# Minibinder variants against a lactoylglutathione lyase family enzyme

The target was a catechol 2,3-dioxygenase-like lactoylglutathione lyase family enzyme from Sphingobacteriaceae.

Target sequence: MKLNHIGFAVTEVPATVEMLETYFGMVRAPQTPVSSKMAFLLDKNGSLITFFKTDDAVYPQIFHIGFMQETVEQVKELHEKITAGGYNPEEIREEHGRITFYFMAPGGFMVEVNSLIEEKRPELKDKVNSN

Starting binder sequence: SNETPEELQARVDRIVAKLMKDVRKVMKEIKGVSKKEAAAKIKKVSNKIHAALDATPDSYVASFIPAASLLADALLAQ

The two are predicted to dock like this:
């Protein structure tokens, strides 16, 4: 069993689609339009996100979607790009072995970008370095 | 025409019911055709749904969720 689709009420459909395409590699579902009122997007794994326009979509503060990156550097690069795009992301934080930031999507929901910090015992690694 | 909210909701419900029948028909048809032909059939019914939605006030967008959900099933079956 796999979660394969999610539908969102959003305040802005085209702008939300553009953001997801630009920074997260999502693509429009084949043969479907993007309009002011509805869109269908696919991620790289074939999971579907559907957006429905509503003027007053409001989400609890803890509601979010997340895009885990493979490396810490990818998180930092995305933060710079998203900042340059004018989305005003929160400062990058390090918590519980992760590097993470959040920003508000144009559609009115939070987006999380994170990566695991792949850290081995730095003290031991430094002490046993034979190079 | 100057429809009451109740009259407009009823008309929207009829439009959505018709669209859902169209999507179910497409879902049956695509089982026996190539991926290219299936994509063309899905595109046609998707355009019908979007056109009807664009012609409907924003406050009625939620009424289209059942039709959009069936379309999503068709897309995910590809």
């Amino acid at each position: 069993m796999k979660l394969n689709h999610i539908g969102f009420a959003v305040t802005e459909v085209p702008a939300t689609v553009e953001m997801l395409e630009t920074y997260f590699g999502m693509v429009r579902a084949p043969q479907t339009p993007v309009s002011s009122k509805m869109a269908f997007l696919l991620d790289k794994n074939g999971s579907l996100i559907t957006f429905f326009k509503t003027d007053d979509a409001v989400y609890p503060q803890i509601f979010h979607i997340g895009f885990m990156q493979e490396t810490v550097e990818q998180v930092k690069e995305l933060h710079e790009k998203i900042t340059a795009g004018g989305y005003n992301p929160e400062e990058i934080r390090e918590e519980h072995g992760r590097i993470t930031f959040y920003f508000m999507a144009p559609g009115g929901f939070m987006v999380e970008v994170n990566s695991l910090i792949e850290e081995k015992r730095p003290e031991l690694k430094d002490k046993v370095n034979s190079n | 025409s100057n429809e009451t909210p109740e009259e407009l909701q009823a008309r929207v419900d009829r439009i959505v019911a018709k669209l859902m029948k169209d999507v179910r028909k497409v879902m049956k048809e695509i089982k026996g055709v190539s991926k290219k032909e299936a994509a063309a059939k899905i595109k046609k019914v998707s355009n019908k749904i979007h056109a009807a939605l664009d012609a409907t006030p924003d406050s009625y967008v939620a009424s289209f969720i059942p039709a959009a959900s069936l379309l999503a099933d068709a897309l995910l079956a590809q």

All structures described here were predicted, and every statement about binding was computed from them rather than measured.

## Round 1: K43Y and D58E

With K43Y and D58E, the binder was expected to bind about as tightly as the starting design. In binder helix 2, Tyr43 lay against target Gln31, as lysine had. In the following loop, Glu58 traded the aspartate's salt bridge to target Lys37 for one to target Lys53, staying near the like charge of target Asp55. The exchange of similar contacts may explain the tie. The starting design remained the parent sequence, the best so far and the basis for further edits.

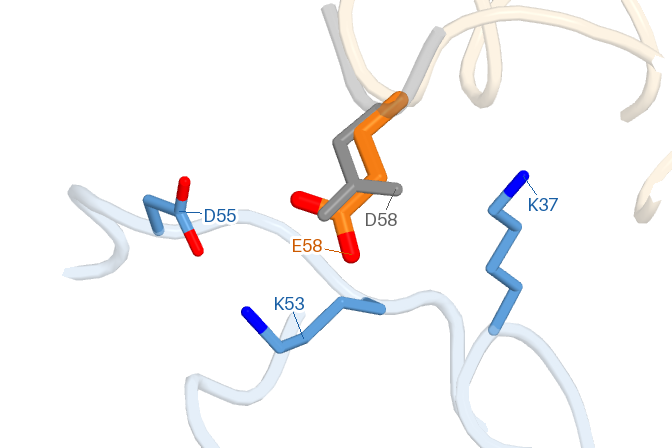
D58E is shown with the old side chain in gray, the new one in orange, and target Lys37, Lys53 and Asp55 in blue. The close-ups each come from a single predicted structure, whose polar contacts are dashed; the discussion ignores those that don't recur across predictions.

## Round 2: D58N

D58N sent predicted binding sharply downward, and the variant could not be placed reliably on the target. Asparagine is close to aspartate in size but cannot form its salt bridge with target Lys37. The negative charge therefore seemed worth more than any relief from repulsion by target Asp55.

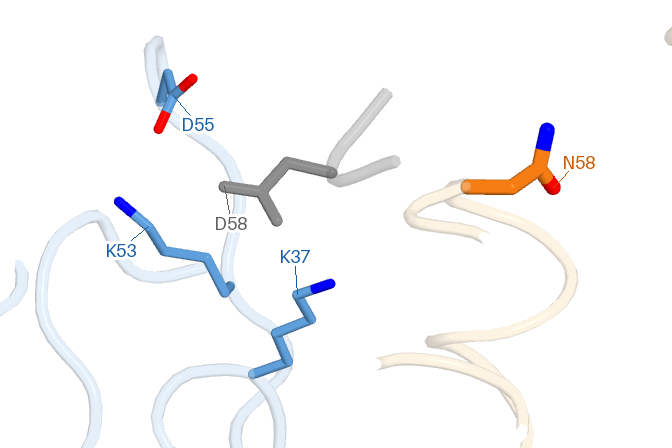
D58N is laid onto the parent sequence's pose beside target Lys37, Lys53 and Asp55.

## Round 3: L53K

The L53K variant, set against the parent sequence, was modelled as a much weaker binder. Leu53 in binder helix 2 had rested against target Lys37 and Met38 and made a backbone hydrogen bond to that lysine. No dependable binding arrangement emerged for the variant, plausibly because the edit put a positive charge into a nonpolar contact beside another positive charge.

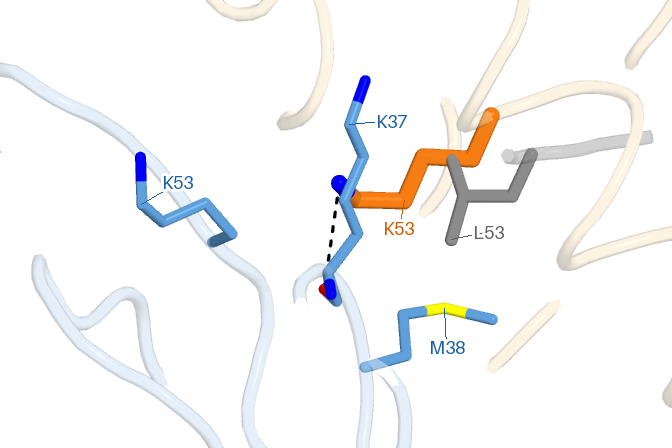
Binder edit L53K is shown with the target's Lys37, Met38 and Lys53.

## Round 4: L71P

Compared with the parent sequence, L71P was predicted to reduce affinity greatly. Leu71 in binder helix 3 had leaned on target Phe40, whereas the variant's placement was uncertain. Proline lacks both leucine's reach and the backbone amide hydrogen that a helix uses, so it may have removed the contact and distorted the helix together.

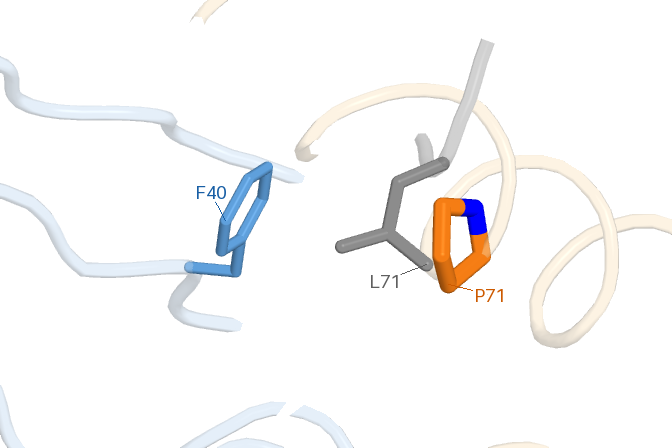
L71P is shown next to target Phe40.

## Round 5: D58G, A68L and L71F

Computed binding strength for the D58G, A68L and L71F variant was far lower than for the parent sequence. Glycine removed the acid that paired with target Lys37, while the helix 3 edits enlarged side chains facing target Phe52 and Phe40. Lost charge or crowding could have been responsible, but no trustworthy complex was available to distinguish them.

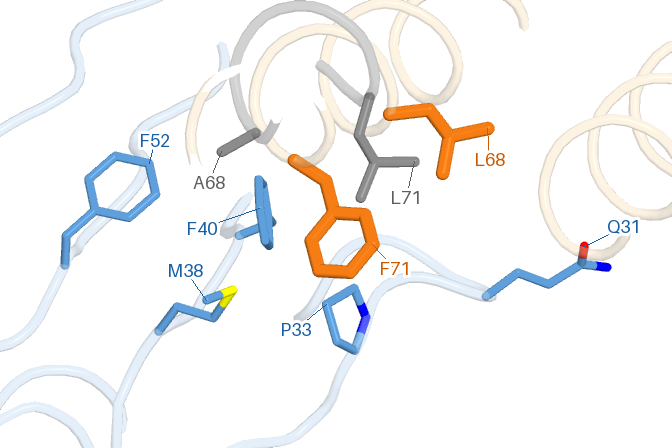
L71F and A68L appear with target Met38, Phe40 and Phe52 among the surrounding residues.

## Round 6: D58S, A72L and L75F

Carrying D58S, A72L and L75F, the binder was predicted to hold the target more loosely. Binder Ser58 only grazed the target's charged residues. In helix 3, Leu72 packed against target His5, Phe40 and Leu48, a surface that alanine had hardly reached. Binder Phe75 kept target Ala29 but left Thr32 and Phe40 for Pro30, Gln31 and Leu42, and binder Leu76 lost target Leu48. The new packing apparently failed to make up for the missing salt bridge and displaced contacts.

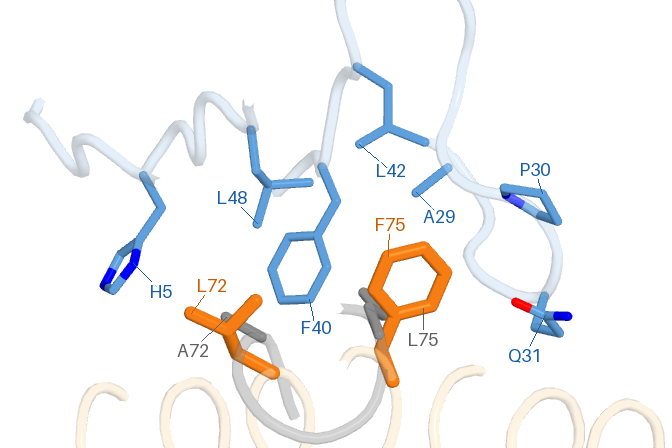
L75F and A72L are shown with target His5, Ala29, Pro30, Gln31, Phe40, Leu42 and Leu48.

## Round 7: A39I, D54L and A68M

With A39I, D54L and A68M, the binder was expected to bind less tightly. In the parent sequence, Ala39 touched target Gln31, Asp54 made a backbone hydrogen bond to target Lys37, and Ala68 met target Phe52. The variant's contacts were too uncertain to explain the result. Crowding at position 68 would fit this round and round 5, but neither isolated it.

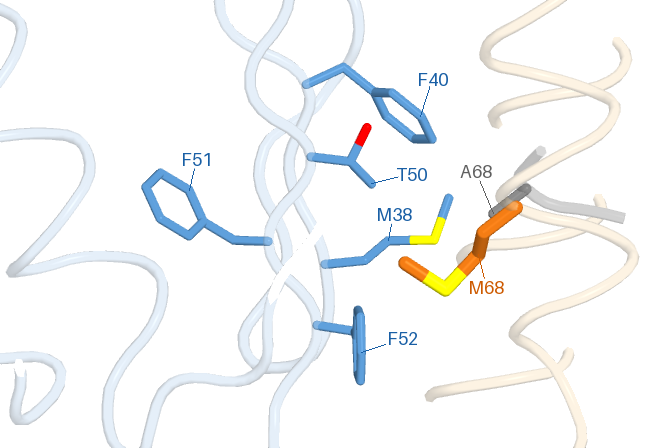
A68M is shown near target Met38, Phe40 and Phe52.

## Round 8: L76Y

L76Y left predicted binding essentially unchanged. Near the end of binder helix 3, leucine had touched target His5 and Leu48. Tyrosine kept the Leu48 packing, gave up His5, and hydrogen-bonded to the target backbone at Gly46 and Leu48. Elsewhere, binder Asp58 gained a salt bridge to target Lys53, while binder Leu75 lost target Ala29. Gains and losses seemed to balance, and the starting design was still the parent sequence.

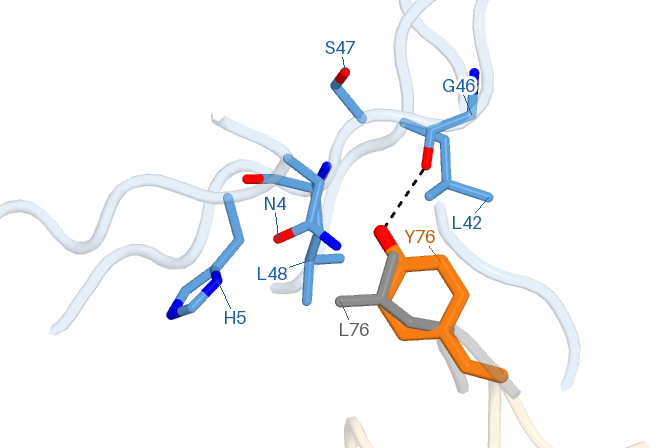
L76Y is shown with target Asn4, His5, Gly46 and Leu48.

## Round 9: K43N and I65V

The K43N and I65V variant was modelled as a stronger binder than the parent sequence. Binder Asn43 stayed against target Gln31 and added a hydrogen bond to its backbone, a task suited to a short amide side chain. In helix 3, the smaller Val65 preserved isoleucine's contact with target Phe52. Binder Asp54 lost its backbone bond to target Lys37. The new hydrogen bond may have helped, although neither edit was tested alone. Both were carried forward.

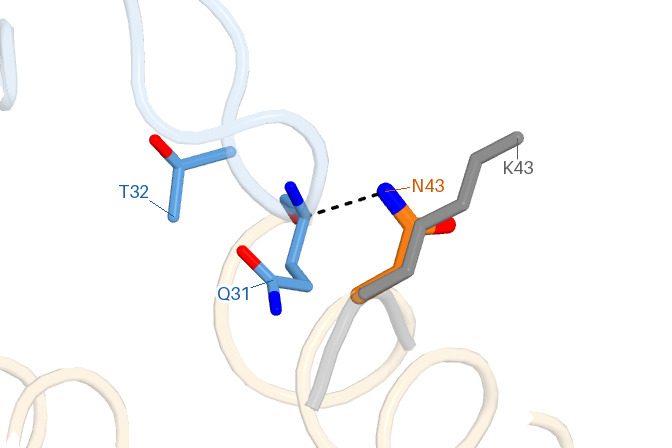
K43N is shown beside target Gln31 and Thr32.

## Round 10: D58E and A72Y

Compared with the new parent sequence, D58E with A72Y was predicted to reduce affinity greatly. Binder Glu58 again switched its salt bridge from target Lys37 to Lys53. Where alanine had made only glancing contact, binder Tyr72 pressed on target Leu48, and binder Leu76 lost target His5 and Leu48. Because D58E had been tolerated in round 1, suspicion fell on the bulky tyrosine, which may have propped the end of helix 3 away from the target.

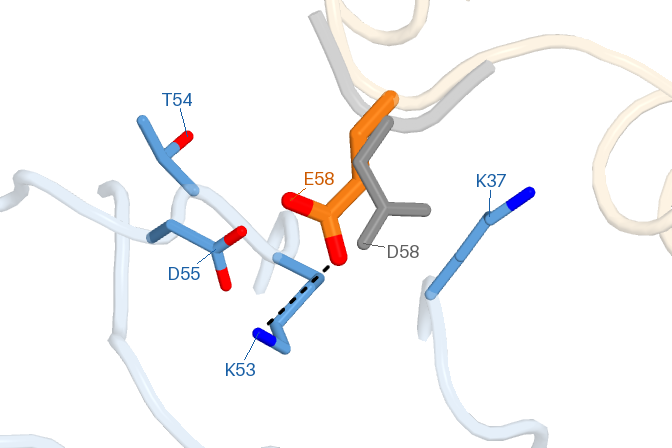
D58E appears with target Lys37, Lys53, Thr54 and Asp55.

## Round 11: H50F

Computed binding strength for the H50F variant was higher than for the parent sequence. His50 in binder helix 2 had touched target Pro33 and Met38 and hydrogen-bonded to Ser35. Phenylalanine gave up that bond but spread across target Pro33, Val34, Ser35, Met38 and Phe40, and binder Asp54 regained its backbone bond to target Lys37. This largely nonpolar patch seemed to favor a hydrophobic ring over a polar one. H50F entered the parent sequence.

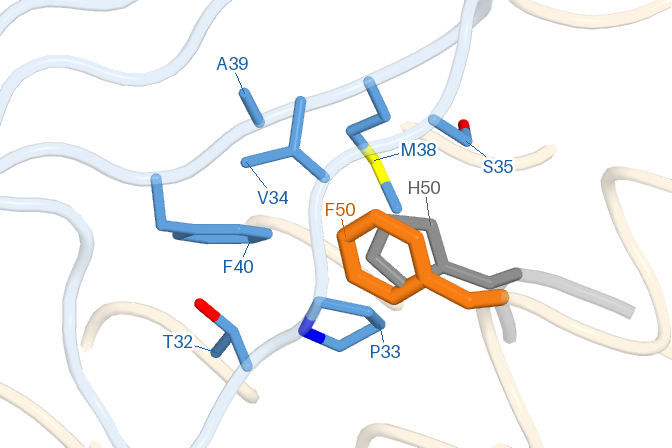
H50F is shown with target Pro33, Val34, Ser35, Met38 and Phe40.

## Round 12: A39Q, S46V and F50K

Carrying A39Q, S46V and F50K, all in helix 2, the binder was predicted to hold the target more loosely. Its Gln39 gained packing and a backbone hydrogen bond with target Gln31, and its Val46 extended serine's contact with target Thr32 to Gln31 and Pro33. However, binder Lys50 replaced the ring's broad packing with a hydrogen bond to the backbone of target Val34, and binder Asn43 lost target Gln31. Removing the ring was a likely cause, though not an isolated one.

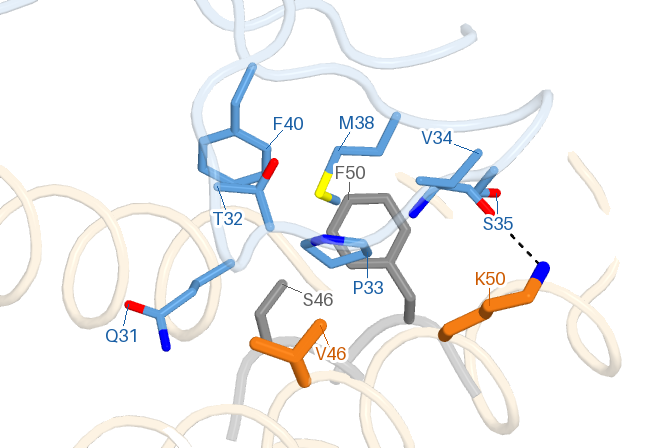
F50K and S46V are shown with target Gln31 through Ser35, Met38 and Phe40.

## Round 13: N43K and L76R

With N43K and L76R, the binder was expected to bind about as tightly as before. Binder Lys43 still touched target Gln31 but lacked the bond to its backbone, which binder Ser46 now supplied. Binder Arg76 exchanged packing on target His5 and Leu48 for contact with Asn4 and hydrogen bonds to the backbone of Asn4 and Gly46. As in round 8, polar contacts seemed able to stand in for leucine's packing. The parent sequence was retained.

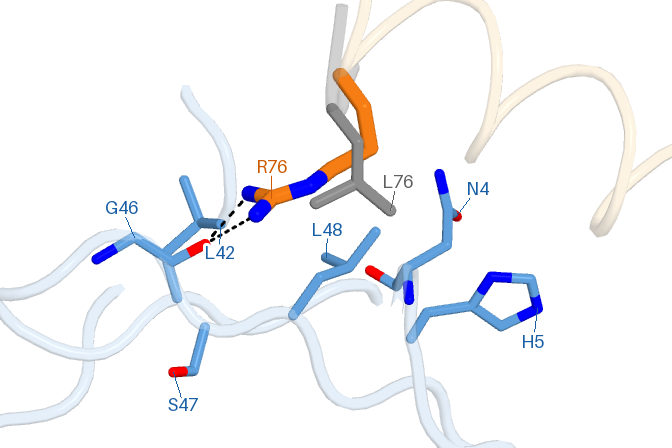
L76R is shown with target Asn4, His5, Gly46 and Leu48.

## Round 14: S46G, L53M and L76M

S46G, L53M and L76M together drove predicted binding steeply downward. Binder Gly46 lost serine's contact with target Thr32, and binder Leu75 also left that residue. The binder's Met53 kept leucine's contacts, while its Met76 held target Leu48 and swapped His5 for Asn4. These modest changes did not fully explain so large a drop. Glycine may have destabilized helix 2, and the flexible methionines may have been costlier to fix in place.

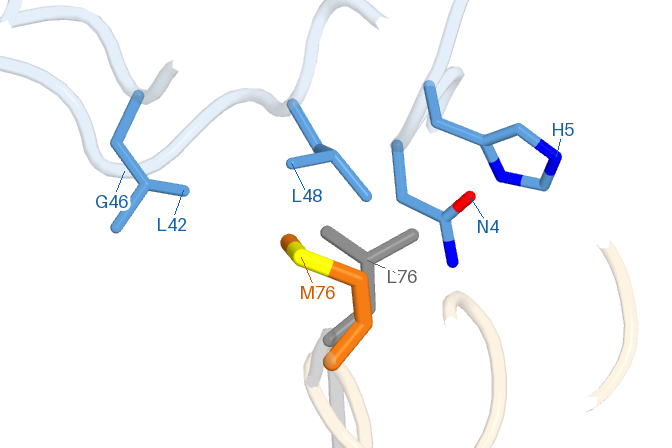
L76M is shown near target Asn4, His5 and Leu48.

## Round 15: F50M and V61Y

The F50M and V61Y variant, set against the parent sequence, was modelled as a much weaker binder. Binder Met50 kept the ring's partners except target Val34. In helix 3, Val61 had packed against target Lys37 and Phe52. Tyrosine left Phe52 for target Lys53 and hydrogen-bonded to Lys37, which lost its bonds to the binder backbone at Leu53, Asp54 and Thr56. The larger side chain may have disrupted the grip on this lysine, although F50M could also have contributed.

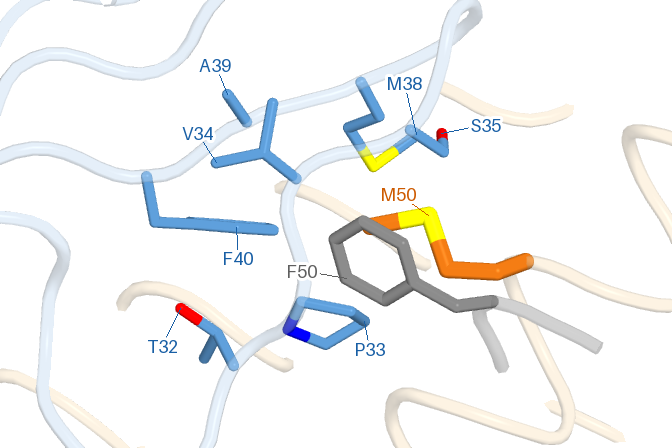
F50M is shown with target Pro33, Val34, Ser35, Met38 and Phe40.

## Round 16: M27L, N43K and D54M

Compared with the parent sequence, M27L, N43K and D54M were together predicted to enhance affinity. Position 27 in binder helix 1 had no persistent target contact before or after. With N43K, the hydrogen bond to the backbone of target Gln31 again passed to binder Ser46. Binder Met54 replaced a backbone bond to target Lys37 with packing, plausibly along the lysine's hydrocarbon stem, and binder Ala68 gained target Met38. The credit could not be divided, and all three edits were carried forward.

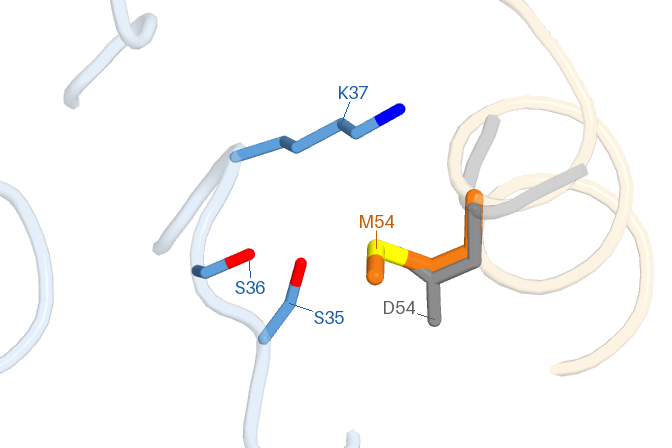
D54M is shown beside target Ser35, Ser36 and Lys37.

## Round 17: F50H

Computed binding strength for the F50H variant was far lower than for the parent sequence. Histidine kept target Pro33 and Met38 but lost Thr32, Ser35 and Phe40, without recovering its earlier hydrogen bond. Binder Ala68 also lost target Met38. This single reversal supported the inference from round 11 that broad nonpolar coverage mattered here.

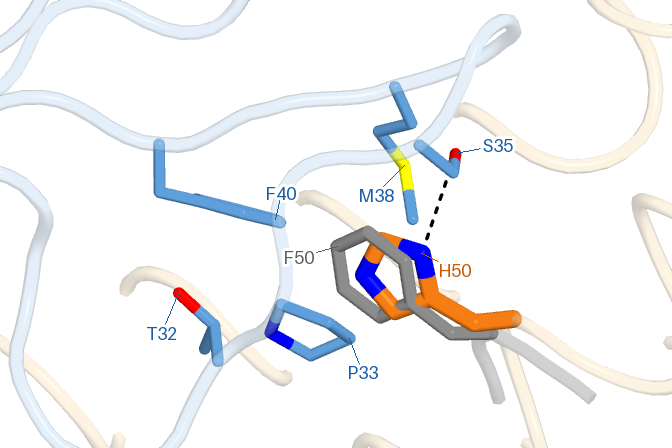
F50H is shown with target Thr32, Pro33, Ser35, Met38 and Phe40.

## Round 18: L27M and T56V

Carrying L27M and T56V, the binder was predicted to hold the target much as the parent sequence did. Binder position 27 again made no lasting contact. In the binder's loop, Val56 kept threonine's hydrogen bond to target Lys37, which came from the backbone and so presumably needed no hydroxyl group. Neither edit was kept.

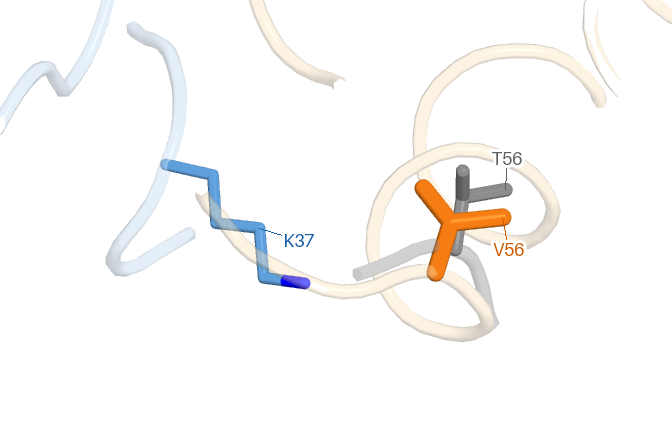
T56V is shown next to target Lys37.

## Round 19: K43I, D58L and L71Y

With K43I, D58L and L71Y, the binder was expected to bind far less tightly. The edits altered the side chain against target Gln31, removed the acid paired with target Lys37, and put a larger, more polar residue opposite target Phe40. No reliable complex was predicted, so the cause remained open, although round 2 suggested that losing the acid could suffice.

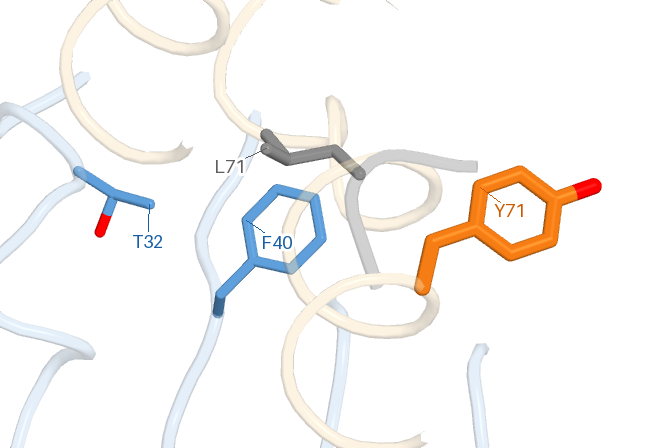
L71Y is laid onto the parent sequence's pose near target Thr32 and Phe40.

## The design with M27L, H50F, D54M and I65V

The best design overall came from round 16 and was predicted to bind far more tightly than the start. It differed by M27L, H50F, D54M and I65V, position 43 having returned to lysine.

Final binder sequence: SNETPEELQARVDRIVAKLMKDVRKVLKEIKGVSKKEAAAKIKKVSNKIFAALMATPDSYVASFVPAASLLADALLAQ

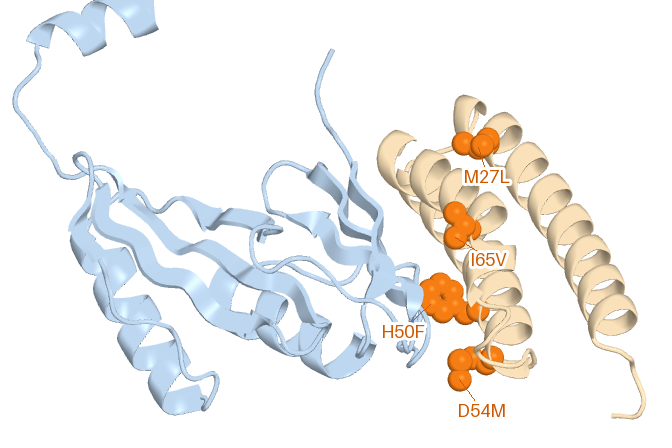
The final complex is shown with the target in pale blue, the binder in pale orange, and side chains that differ from the start as orange spheres.

## What the predictions favored

In binder helix 2, the clearest preference was for a hydrophobic ring at position 50, covering target Pro33, Met38, Phe40 and their neighbors. Phenylalanine outperformed histidine in both directions of exchange. Position 53 favored leucine over a positive charge, and Met54 belonged to a favorable combination.

Around target Lys37, the predictions favored an acid at binder position 58, backbone hydrogen bonds from positions 53 and 56, and a compact Val61. Every variant lacking that acid fared worse.

In helix 3, the best design set small or medium nonpolar side chains against the target: Val65 and Ala68 on target Phe52, and Leu71 and Leu75 on target Phe40. The predictions argued against proline at 71 and, less certainly because other edits came along, against glycine at 46 or extra bulk at 61, 68, 71, 72 and 75. Binder positions 43 and 76 were more forgiving, accepting several side chains that preserved packing or hydrogen-bonded to the target's backbone.